# Fv variants against a MarR-family regulator from Micrococcales

The target is a DNA-binding MarR-family transcriptional regulator from Micrococcales, shown here as a sequence that may be one domain of it. The binder is an antibody Fv, with a heavy chain (HC) and a light chain (LC).

Target sequence: MPDPSPEPRFDPLIHAPHRLRISAMLSQAGGIEFSEIQRRTGLSKSALSKHLGQLAEAGYARQAPFLRAGRSRLLVSLTETGREAYTGHVAALEKILAASRDERGST

Starting Fv, heavy chain then light chain: VH: QVQLQQSGPELEKPGASVKISCKASGYTSPLDVMNWVKQSHGKSLEWIGLILLAAPVTSYNQKFRGKATLTVDKSSSTAYMDLLSLTSEDSAVYFCARSPLWTFIFDYWGSGTPVTVSS VL: DIELTQSPAIMSASPGEKVTMTCSASSSYDDYHWYQQKSGTSPKRWIYDNSNLASGVPGRFSGSGSGNSYSLTISSVEAEDDATYYCQQVYGTALTFGSGTKVEIK

Predicted structure:
């Protein structure tokens, strides 16, 4: 469920299909390994790095190293700003889709 | 096939406001996005912001927040842009341009509305 | 104020010549789109998603590139290609246009 009170705000960066999917995944967790995002999205390493780099440049996402079984891994998470942008964008999409259904189903 | 008809040229004084219209006709969708673009004489294109035709959901280029306000009249399929507190820096041709909801490719453009701000 | 860097700003070419223009951003990796604008007219969709030609665009046009730098190439220019070409992508939270490359055909 989206946040019940977020201000709808359309966000062109999050709206791109791969970045929307990535943001949705990150919104459900405190962090996800880079490799797990890659596995779920089917993106190449370079394509995923591209999308995460753009989210990071906007201040929406961050990557942090951590050790797991002696190997350095990357944990990806949304920033507070990124979560606000995502929830605002979802609210915008919900409003757009509701308006579209009302026009089709109206008398 | 979408057609975008923009309002005619505007001549204004510094400090005034102006409202530009862009009427969409032909095959349109409630998921269409109307973008606004500024082109100063002989200069590059600047994206101002966007609004959905079906709902007043907007996004603005930070540079134009406080300068431009985007609205829509759904019943007439017309998007509007208000430019506030005009200065000579606002003199330009302003285009509306349509993109589908899922892309940022501007596939249909209006003919442009010249705005001249004279001192 | 962040813009896509286009080069060259202006070029001249004779019919039949190959021309190439570039568009780059220091930190953005989004797909590039290109528009053609002839003097006194509105821009037209020309190339989208880096390399796809819009309907009606002649086959002499192509788009290519990698990373943060993309190019538009005209393999053999014709008089009708006299125009300014703009690249565009999402950069940050905005849609951003390049500074433009004006192609003059002699």
């Amino acid at each position: 469920m989206p946040d019940p009170s977020p201000e709808p705000r359309f966000d062109p960066l999050i709206h791109a299909p791969h970045r929307l999917r990535i943001s949705a995944m990150l919104s459900q967790a405190g962090g996800i390994e880079f490799s797990e995002i890659q596995r779920r999205t089917g993106l190449s390493k370079s394509a995923l790095s591209k999308h995460l780099g753009q989210l990071a440049e906007a201040g929406y996402a961050r990557q942090a190293p951590f050790l797991r079984a002696g190997r350095s891994r990357l944990l990806v998470s949304l920033t507070e700003t990124g979560r606000e942008a995502y929830t605002g964008h979802v609210a915008a999409l919900e409003k757009i889709l509701a308006a579209s259904r009302d026009e089709r189903g109206s008398t | 096939q979408v057609q975008l008809q923009q309002s005619g040229p505007e001549l204004e004084k510094p400090g005034a406001s102006v409202k530009i219209s862009c009427k969409a006709s032909g095959y349109t969708s409630p998921l269409d996005v109307m973008n606004w673009v500024k082109q100063s004489h002989g200069k590059s294109l600047e994206w101002i912001g966007l609004i959905l035709l079906a709902a007043p959901v907007t996004s603005y280029n930070q540079k134009f927040r406080g300068k431009a306000t985007l609205t829509v009249d759904k019943s007439s399929s017309t998007a509007y842009m208000d430019l506030l507190s005009l200065t000579s820096e606002d003199s330009a041709v302003y285009f509306c341009a349509r993109s589908p909801l899922w892309t940022f490719i501007f596939d249909y453009w209006g003919s442009g509305t010249p705005v001249t701000v004279s001192s | 104020d962040i813009e896509l860097t286009q080069s060259p700003a202006i070029m001249s070419a004779s019919p039949g010549e190959k021309v190439t223009m570039t568009c780059s951003a220091s930190s953005s990796y989004d797909d590039y789109h290109w528009y053609q604008q002839k003097s006194g007219t509105s821009p037209k969709r020309w190339i989208y998603d880096n390399s796809n030609l819009a309907s009606g665009v002649p086959g002499r046009f192509s788009g290519s590139g990698s990373g943060n730098s993309y190019s538009l190439t005209i393999s053999s220019v014709e008089a009708e290609d006299d125009a300014t070409y703009y690249c565009q992508q999402v950069y940050g939270t905005a849609l951003t246009f390049g500074s433009g490359t004006k192609v003059e055909i002699k």

Numbering runs sequentially along each chain as shown, not by an antibody scheme. Every structure here was modelled, and whether a substitution helped, hurt or made no difference to binding was judged by computation, not at the bench.

## The site

The Fv sat on a mostly helical surface of the target, with a loop around Phe10 at one side. Nonpolar residues (Phe10, Pro12, Leu13, Ile96) lay among basic ones (Arg19, Lys50, Lys95) and a few acidic ones (Glu57, Glu103).

In the starting model, HC Leu50, Val57 and Ser59 gathered around target Phe10, and Ser59 also hydrogen-bonded to its backbone. HC Leu52 lay against target Ile96. HC Leu101, Trp102 and Phe104 met target His15. On the light chain, Asp30 formed a salt bridge with target Arg19, Tyr29 lay on Lys50, Val90 on Leu13 and Thr93 on Tyr60.

Each variant below was compared with the working design, the best found up to that point.

## HC L31S + W102S + F104V, LC D30Q

If these four substitutions are engineered into this binder, the target is predicted to find it a looser partner. The working design stayed as it was. HC Phe104 had covered target Phe10, Pro12 and His15, and Val104 held none of them steadily. HC Ser102 kept only a slight touch on His15, and HC Ser31 was as marginal as Leu31 had been. LC Gln30 lost the salt bridge to target Arg19, though LC Asp31 picked one up. The smaller side chains probably left less nonpolar contact, but the four changes cannot be separated.

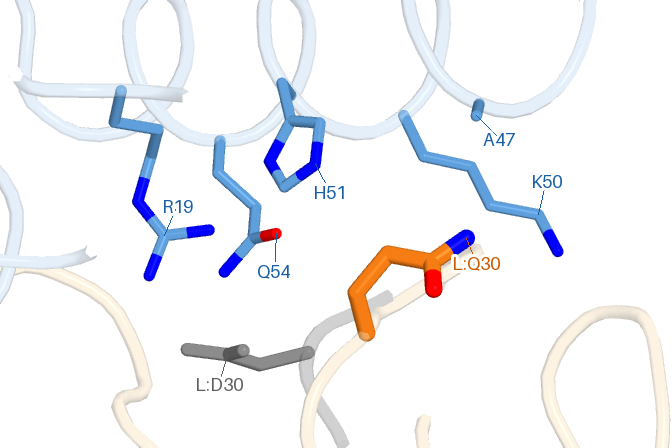
LC D30Q near target Arg19, Ala47, Lys50, His51 and Gln54, with the old side chain in gray, the new one in orange and the target's residues in blue. Here and below, any dashes link polar atoms that lie close in one sampled model; the text follows the consensus of the predictions, so the two can differ.

## HC S59V

Scoring S59V suggests much poorer binding to the target, so HC Ser59 was kept. Its side chain had hydrogen-bonded to the backbone of target Phe10 while also resting against that residue. The model of the variant was too uncertain to show what Val59 did instead. Valine's side chain cannot hydrogen-bond, which probably accounts for at least part of the predicted loss.

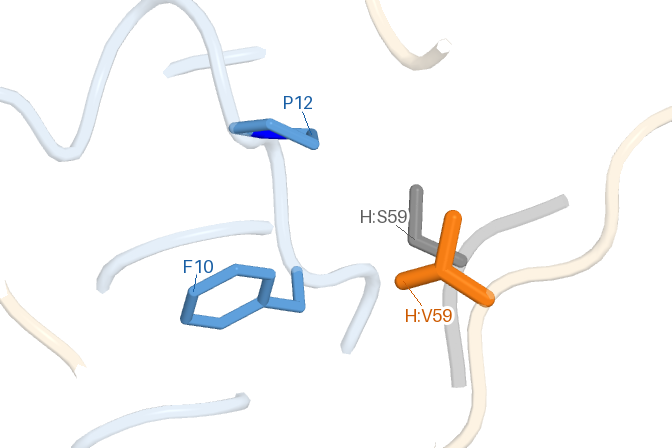
HC S59V beside target Phe10 and Pro12.

## HC A54S + F104Y, LC S27N + T93V

It would seem that this combination leaves predicted affinity for the target far lower, and none of it was carried forward. HC Phe104 had lain against target Phe10, Pro12 and His15, and LC Thr93 against Tyr60. HC Ala54 and LC Ser27 had only grazed the target. No trustworthy interface emerged for the variant, so the new contacts are unknown, and nothing shows which substitution did the damage.

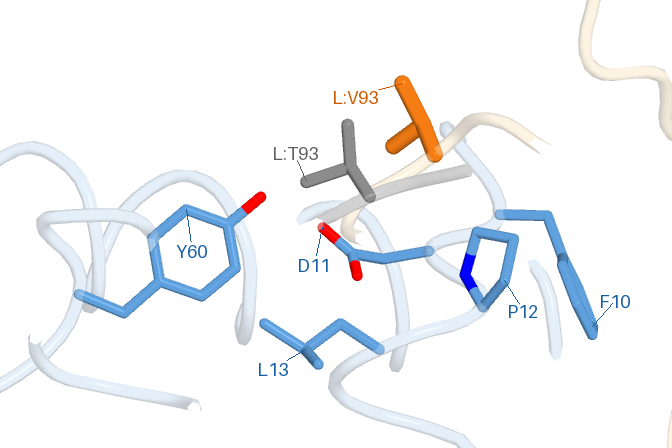
LC T93V among target Phe10, Asp11, Pro12, Leu13 and Tyr60.

## HC V57I

Once V57I is in the sequence, affinity is expected to be about unchanged, and the working design kept HC Val57. Valine had touched target Phe10, Ala92 and Lys95. Isoleucine held on to Ala92 and Lys95 but exchanged Phe10 for Pro8. Both side chains are nonpolar and similar in size, which probably explains the small effect.

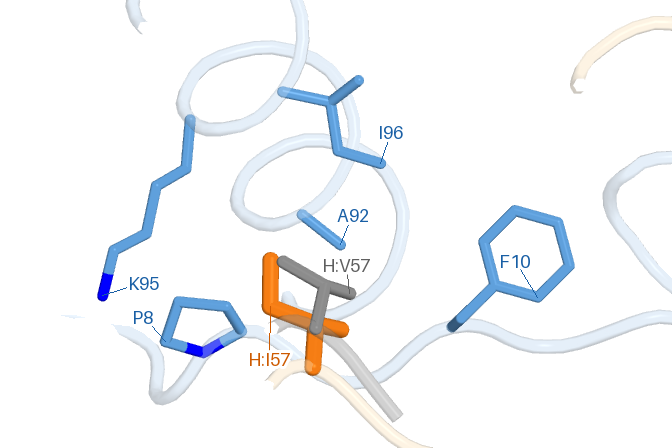
HC V57I with target Pro8, Phe10, Ala92, Lys95 and Ile96.

## HC P30N + V57I

The P30N + V57I variant was set against the working design, and its predicted binding was found to be nearly indistinguishable. Neither substitution was adopted. HC Pro30 had rested on target Ser100 and Glu103, whereas Asn30 hydrogen-bonded to Glu103. HC Ile57 again reached Pro8, this time with Arg9 as well, and again let go of Phe10. Polar asparagine seems to have offered a fair exchange for proline's contacts.

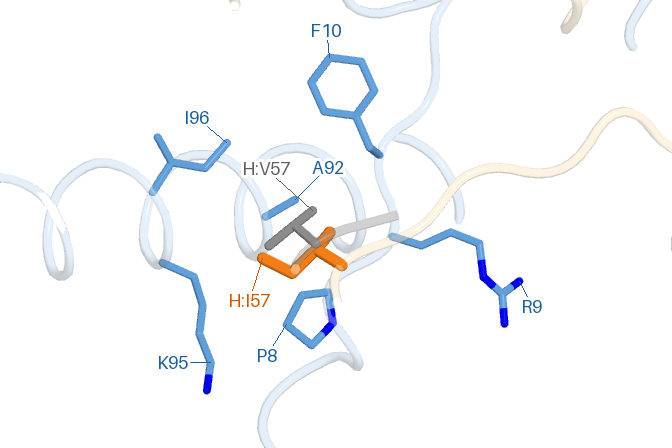
HC V57I, in the variant that also carries P30N, with target Pro8, Arg9, Phe10, Ala92, Lys95 and Ile96.

## HC T58L + S59E

If T58L + S59E is engineered into this binder, the target is predicted to find it a far looser partner. The working design was unchanged. Both positions had served target Phe10: HC Thr58 through a backbone-to-backbone hydrogen bond, and HC Ser59 through its side chain. The modelled pose was unreliable, so the fate of those bonds is unclear. Glutamate is larger than serine and charged, probably a poor match for nonpolar Phe10, but Leu58 may share the blame.

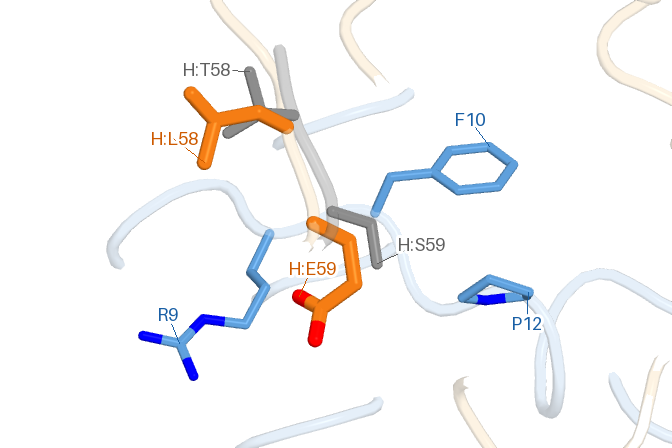
HC T58L and S59E near target Arg9, Phe10 and Pro12.

## LC D30Y + G92M

Scoring D30Y + G92M suggests much poorer binding to the target, and both original residues stayed. LC Asp30 had paired with target Arg19, while LC Gly92 made only a glancing contact with Leu13. Tyrosine has no negative charge with which to replace that salt bridge, a likely part of the problem. The new interface could not be placed with confidence, and Met92 cannot be ruled out as a cause.

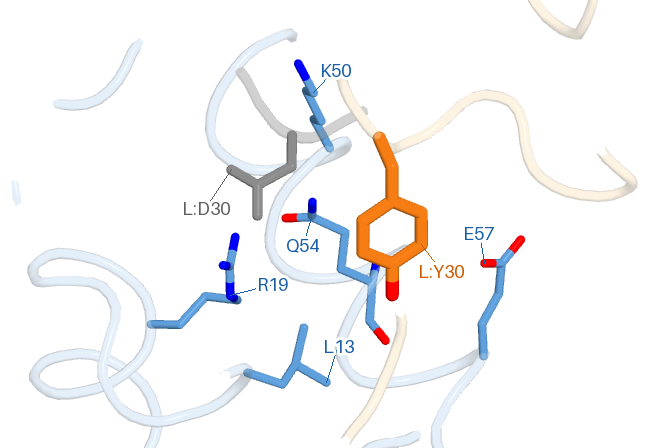
LC D30Y near target Leu13, Arg19, Lys50, Gln54 and Glu57.

## HC L52F

It would seem that L52F leaves predicted affinity for the target higher, and Phe52 joined the working design. HC Leu52 had lain against target Ile96 alone. Phenylalanine covered both Ile96 and Phe10, while HC Val57 and Leu101 gave up their own contacts with Phe10. The larger aromatic side chain probably bridged two nonpolar target residues better than leucine had.

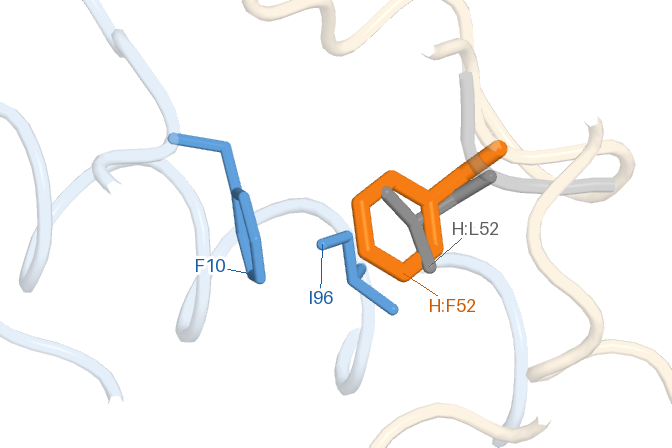
HC L52F between target Phe10 and Ile96.

## HC L31H + L50F + F52T, LC S27D

Once these four substitutions are in the sequence, affinity is expected to be far lower, so the working design retained Phe52 and the rest. HC Phe52 had just gained its place over target Phe10 and Ile96, and HC Leu50 also lay on Phe10. LC Ser27 hydrogen-bonded to Glu57. The variant gave no dependable model. Small, polar threonine probably could not replace phenylalanine's nonpolar cover, although three other changes came with it.

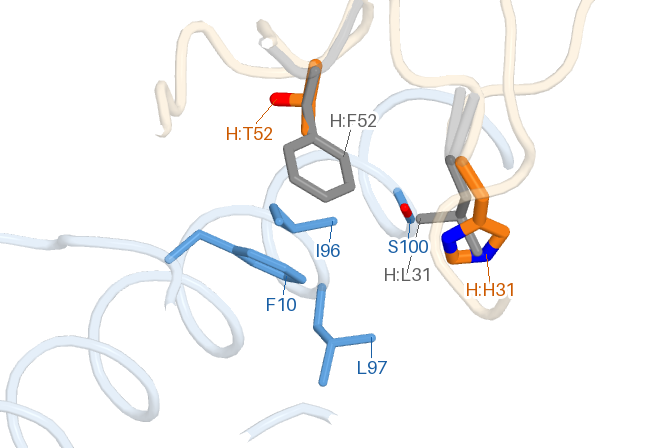
HC L31H and F52T near target Phe10, Ile96, Leu97 and Ser100.

## HC P56R

The P56R variant was set against the working design, and its predicted binding was found to be inferior. HC Pro56 stayed. Both proline and arginine only brushed target Lys95, so the longer side chain won no firm contact of its own. Elsewhere, HC Ala55 settled on Lys95 and HC Leu101 on Phe10, but LC Tyr29 lost a backbone hydrogen bond to Gln54. Placing a second positive charge near Lys95 was probably unfavorable.

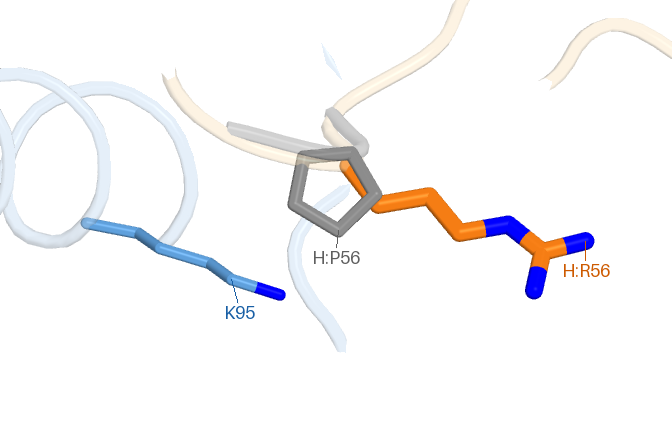
HC P56R beside target Lys95.

## HC P30N + V57I, LC D31P + V90L

If these four substitutions are engineered into this binder, the target is predicted to find it a tighter partner. All four entered the working design. HC Asn30 hydrogen-bonded to the backbone of target Ala99 and stayed against Glu103. HC Ile57 kept Ala92, Lys95 and Ile96 and added Pro8 and Phe10. LC Leu90 held Pro12 and gained Leu13, while LC position 31 had no steady contact before or after. Wider nonpolar contact probably helped, but the gain belongs to the set.

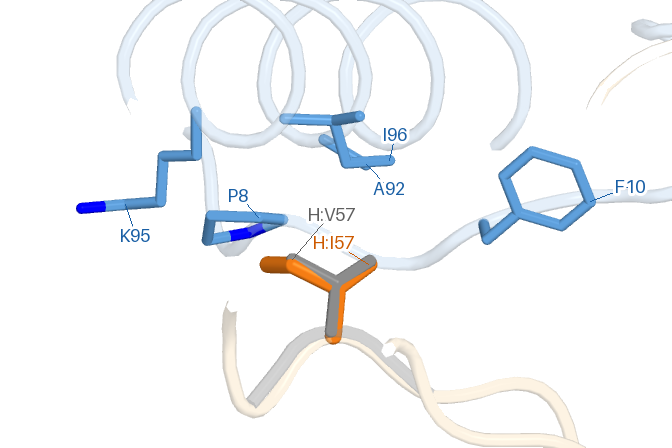
HC V57I, in the four-substitution variant, with target Pro8, Phe10, Ala92, Lys95 and Ile96.

## HC S29R + L31F + L50E, LC S27D

Scoring this combination suggests poorer binding to the target, and it was set aside. HC Phe31 did make fuller contact with target Ile96, Leu97 and Ser100, and HC Lys74 formed a salt bridge with Glu103. Against that, HC Arg29 came near Arg104, and LC Asp27 sat near Glu57 in place of serine's hydrogen bond. The hydrogen bonds from HC Thr58 and Ser59 to Phe10 also disappeared. The two new like-charge pairs probably counted against the variant.

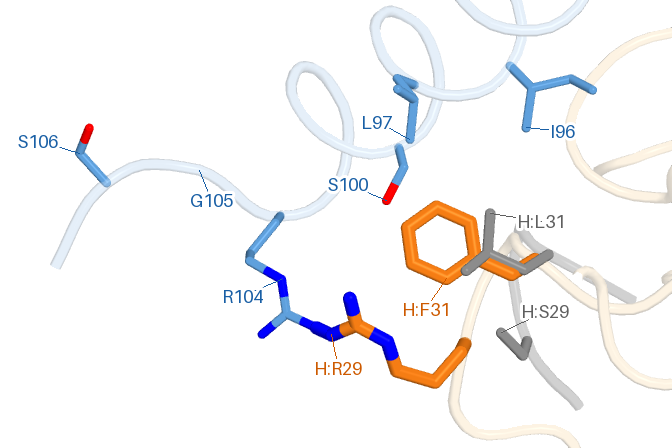
HC S29R and L31F near target Ile96, Leu97, Ser100, Arg104, Gly105 and Ser106.

## HC Y27F + F52Y, LC Y29K + Y91R

It would seem that these four substitutions leave predicted affinity for the target lower, so none was kept. HC Tyr52 held Ile96 but not Phe10, which Phe52 had covered. LC Lys29 still lay on target Lys50 and His51, added Ala47 and kept its backbone hydrogen bond to Gln54. LC Arg91 lost even the slight touch on Glu57. A lysine beside target Lys50 was probably unwelcome, but its share of the loss is unknown.

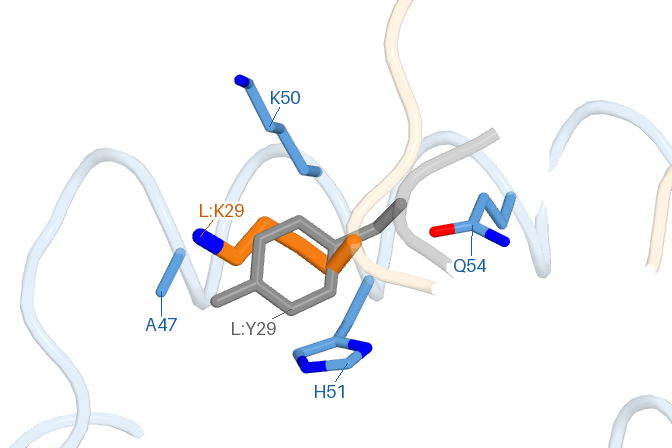
LC Y29K near target Ala47, Lys50, His51 and Gln54.

## HC I57E

Once I57E is in the sequence, affinity is expected to be lower, and HC Ile57 remained. Glutamate did form a salt bridge with target Lys95 and kept contact with Ala92 and Ile96. It gave up Pro8 and Phe10, however, and the backbone hydrogen bond between HC Thr58 and Phe10 went too. The new charge pair probably did not repay the lost nonpolar contact.

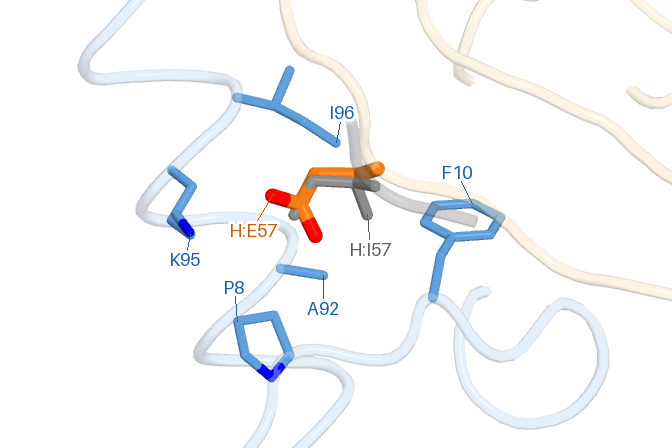
HC I57E with target Pro8, Phe10, Ala92, Lys95 and Ile96.

## LC Y91P

The Y91P variant was set against the working design, and its predicted binding was found to be about the same. LC Tyr91 stayed. It had only skimmed target Glu57, and Pro91 had no steady contact, so little was at stake there. Nearby, LC Thr93 drew away from Leu13 and Tyr60, while LC Ser28 gained a hydrogen bond to Gln54.

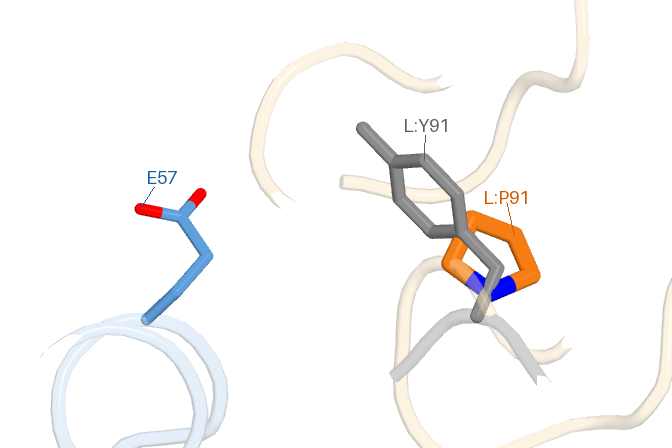
LC Y91P near target Glu57.

## HC S29D + L50I, LC S28D + L90T

If these four substitutions are engineered into this binder, the target is predicted to find it a looser partner. The working design did not change. LC Leu90 had rested on target Pro12 and Leu13, and Thr90 held neither. HC Ile50 still covered Phe10, and neither new aspartate made a firm contact. LC Ser27 and Thr93 also lost their contacts with Glu57 and Tyr60. The shorter, more polar threonine probably suited the Pro12 and Leu13 patch less well, though it was not tested alone.

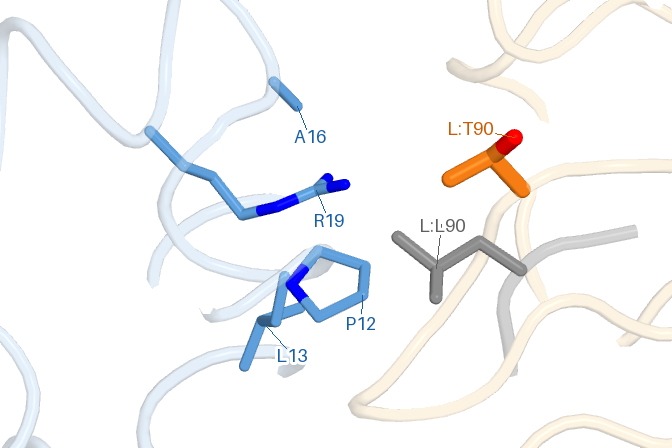
LC L90T near target Pro12, Leu13, Ala16 and Arg19.

## HC N30F

Scoring N30F suggests nearly unchanged binding to the target, and HC Asn30 was retained. Asparagine had hydrogen-bonded to the backbone of target Ala99 and touched Glu103. Phenylalanine gave up both and lay on Ser100 instead. The contacts do not make clear why so different a side chain came out level.

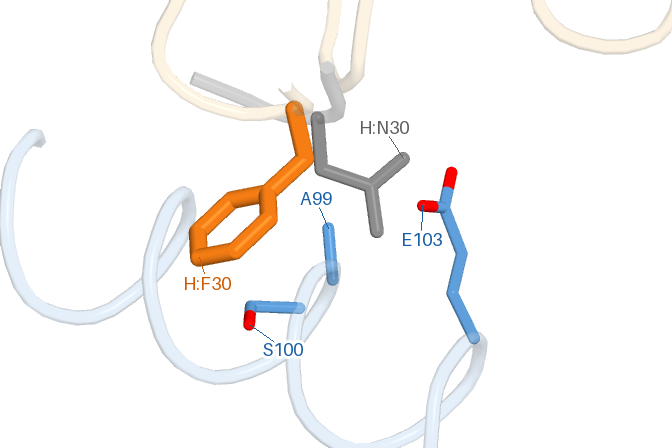
HC N30F near target Ala99, Ser100 and Glu103.

## LC Y29D + T93R

It would seem that Y29D + T93R leaves predicted affinity for the target higher, and both substitutions were adopted. LC Asp29 kept contact with target Lys50 and His51, added Ala47 and hydrogen-bonded to His51, though Tyr29's backbone bond to Gln54 was lost. LC Arg93 moved from Leu13 to Asp11 and hydrogen-bonded to Tyr60. Opposite charges, Asp29 near Lys50 and Arg93 near Asp11, probably helped, but the pair was tested only together.

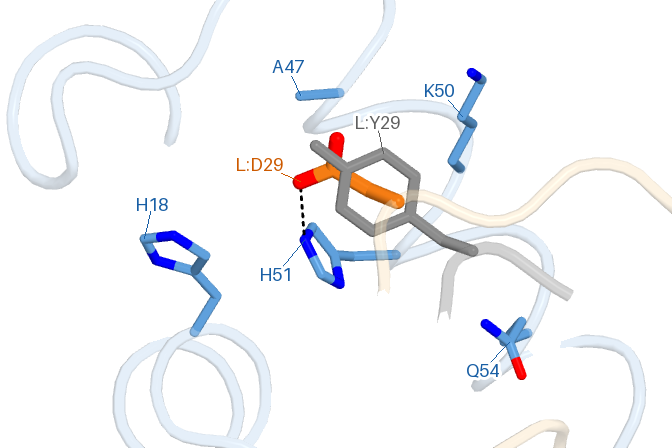
LC Y29D near target His18, Ala47, Lys50, His51 and Gln54.

## The final design

The last working design was the best overall, and was predicted to bind far better than the starting Fv. It carries HC P30N + L52F + V57I and LC Y29D + D31P + V90L + T93R.

Final Fv, heavy chain then light chain: VH: QVQLQQSGPELEKPGASVKISCKASGYTSNLDVMNWVKQSHGKSLEWIGLIFLAAPITSYNQKFRGKATLTVDKSSSTAYMDLLSLTSEDSAVYFCARSPLWTFIFDYWGSGTPVTVSS VL: DIELTQSPAIMSASPGEKVTMTCSASSSDDPYHWYQQKSGTSPKRWIYDNSNLASGVPGRFSGSGSGNSYSLTISSVEAEDDATYYCQQLYGRALTFGSGTKVEIK

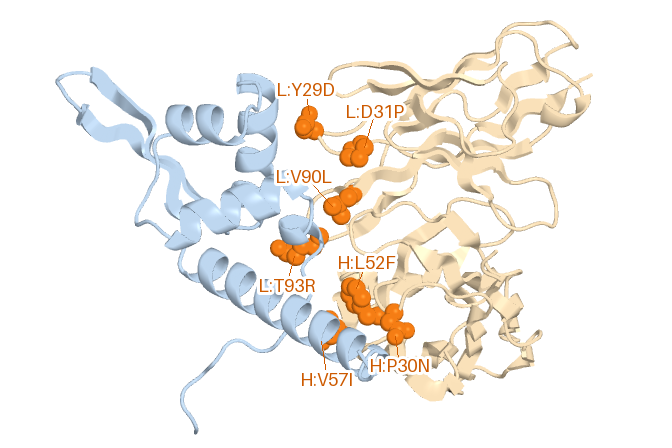
The whole final complex, with the target in pale blue, the binder in pale orange and the side chains that differ from the start as orange spheres.

## What this target wants from a binder

The predictions favor a nonpolar heavy-chain surface over target Phe10 and Ile96. Phenylalanine at HC 52 has the clearest support, since L52F was tested alone; threonine and tyrosine there appeared only in losing combinations. HC 57 suits valine or isoleucine, and glutamate was predicted to be worse despite its salt bridge. HC 59 should stay serine, small and able to hydrogen-bond to the backbone of Phe10. HC 50 is best left as leucine, though its replacements were never isolated. So is the aromatic HC Phe104, which meets Pro12 and His15.

On the light chain, the basic patch favors acidic side chains: Asp30 for Arg19 and, with less certainty, Asp29 beside Lys50 and His51. Leucine at LC 90 suits Pro12, and arginine at LC 93 can reach Asp11 and Tyr60, but both came with other changes. HC 30 and LC 91 look more forgiving, as single substitutions there changed little.

The predictions advise against adding positive charge near Lys95, as P56R did, and against trading nonpolar contact around Phe10 for a new charge. They also give reason for caution about like charges near Arg104, Glu57 or Lys50, although those cases were never tested alone.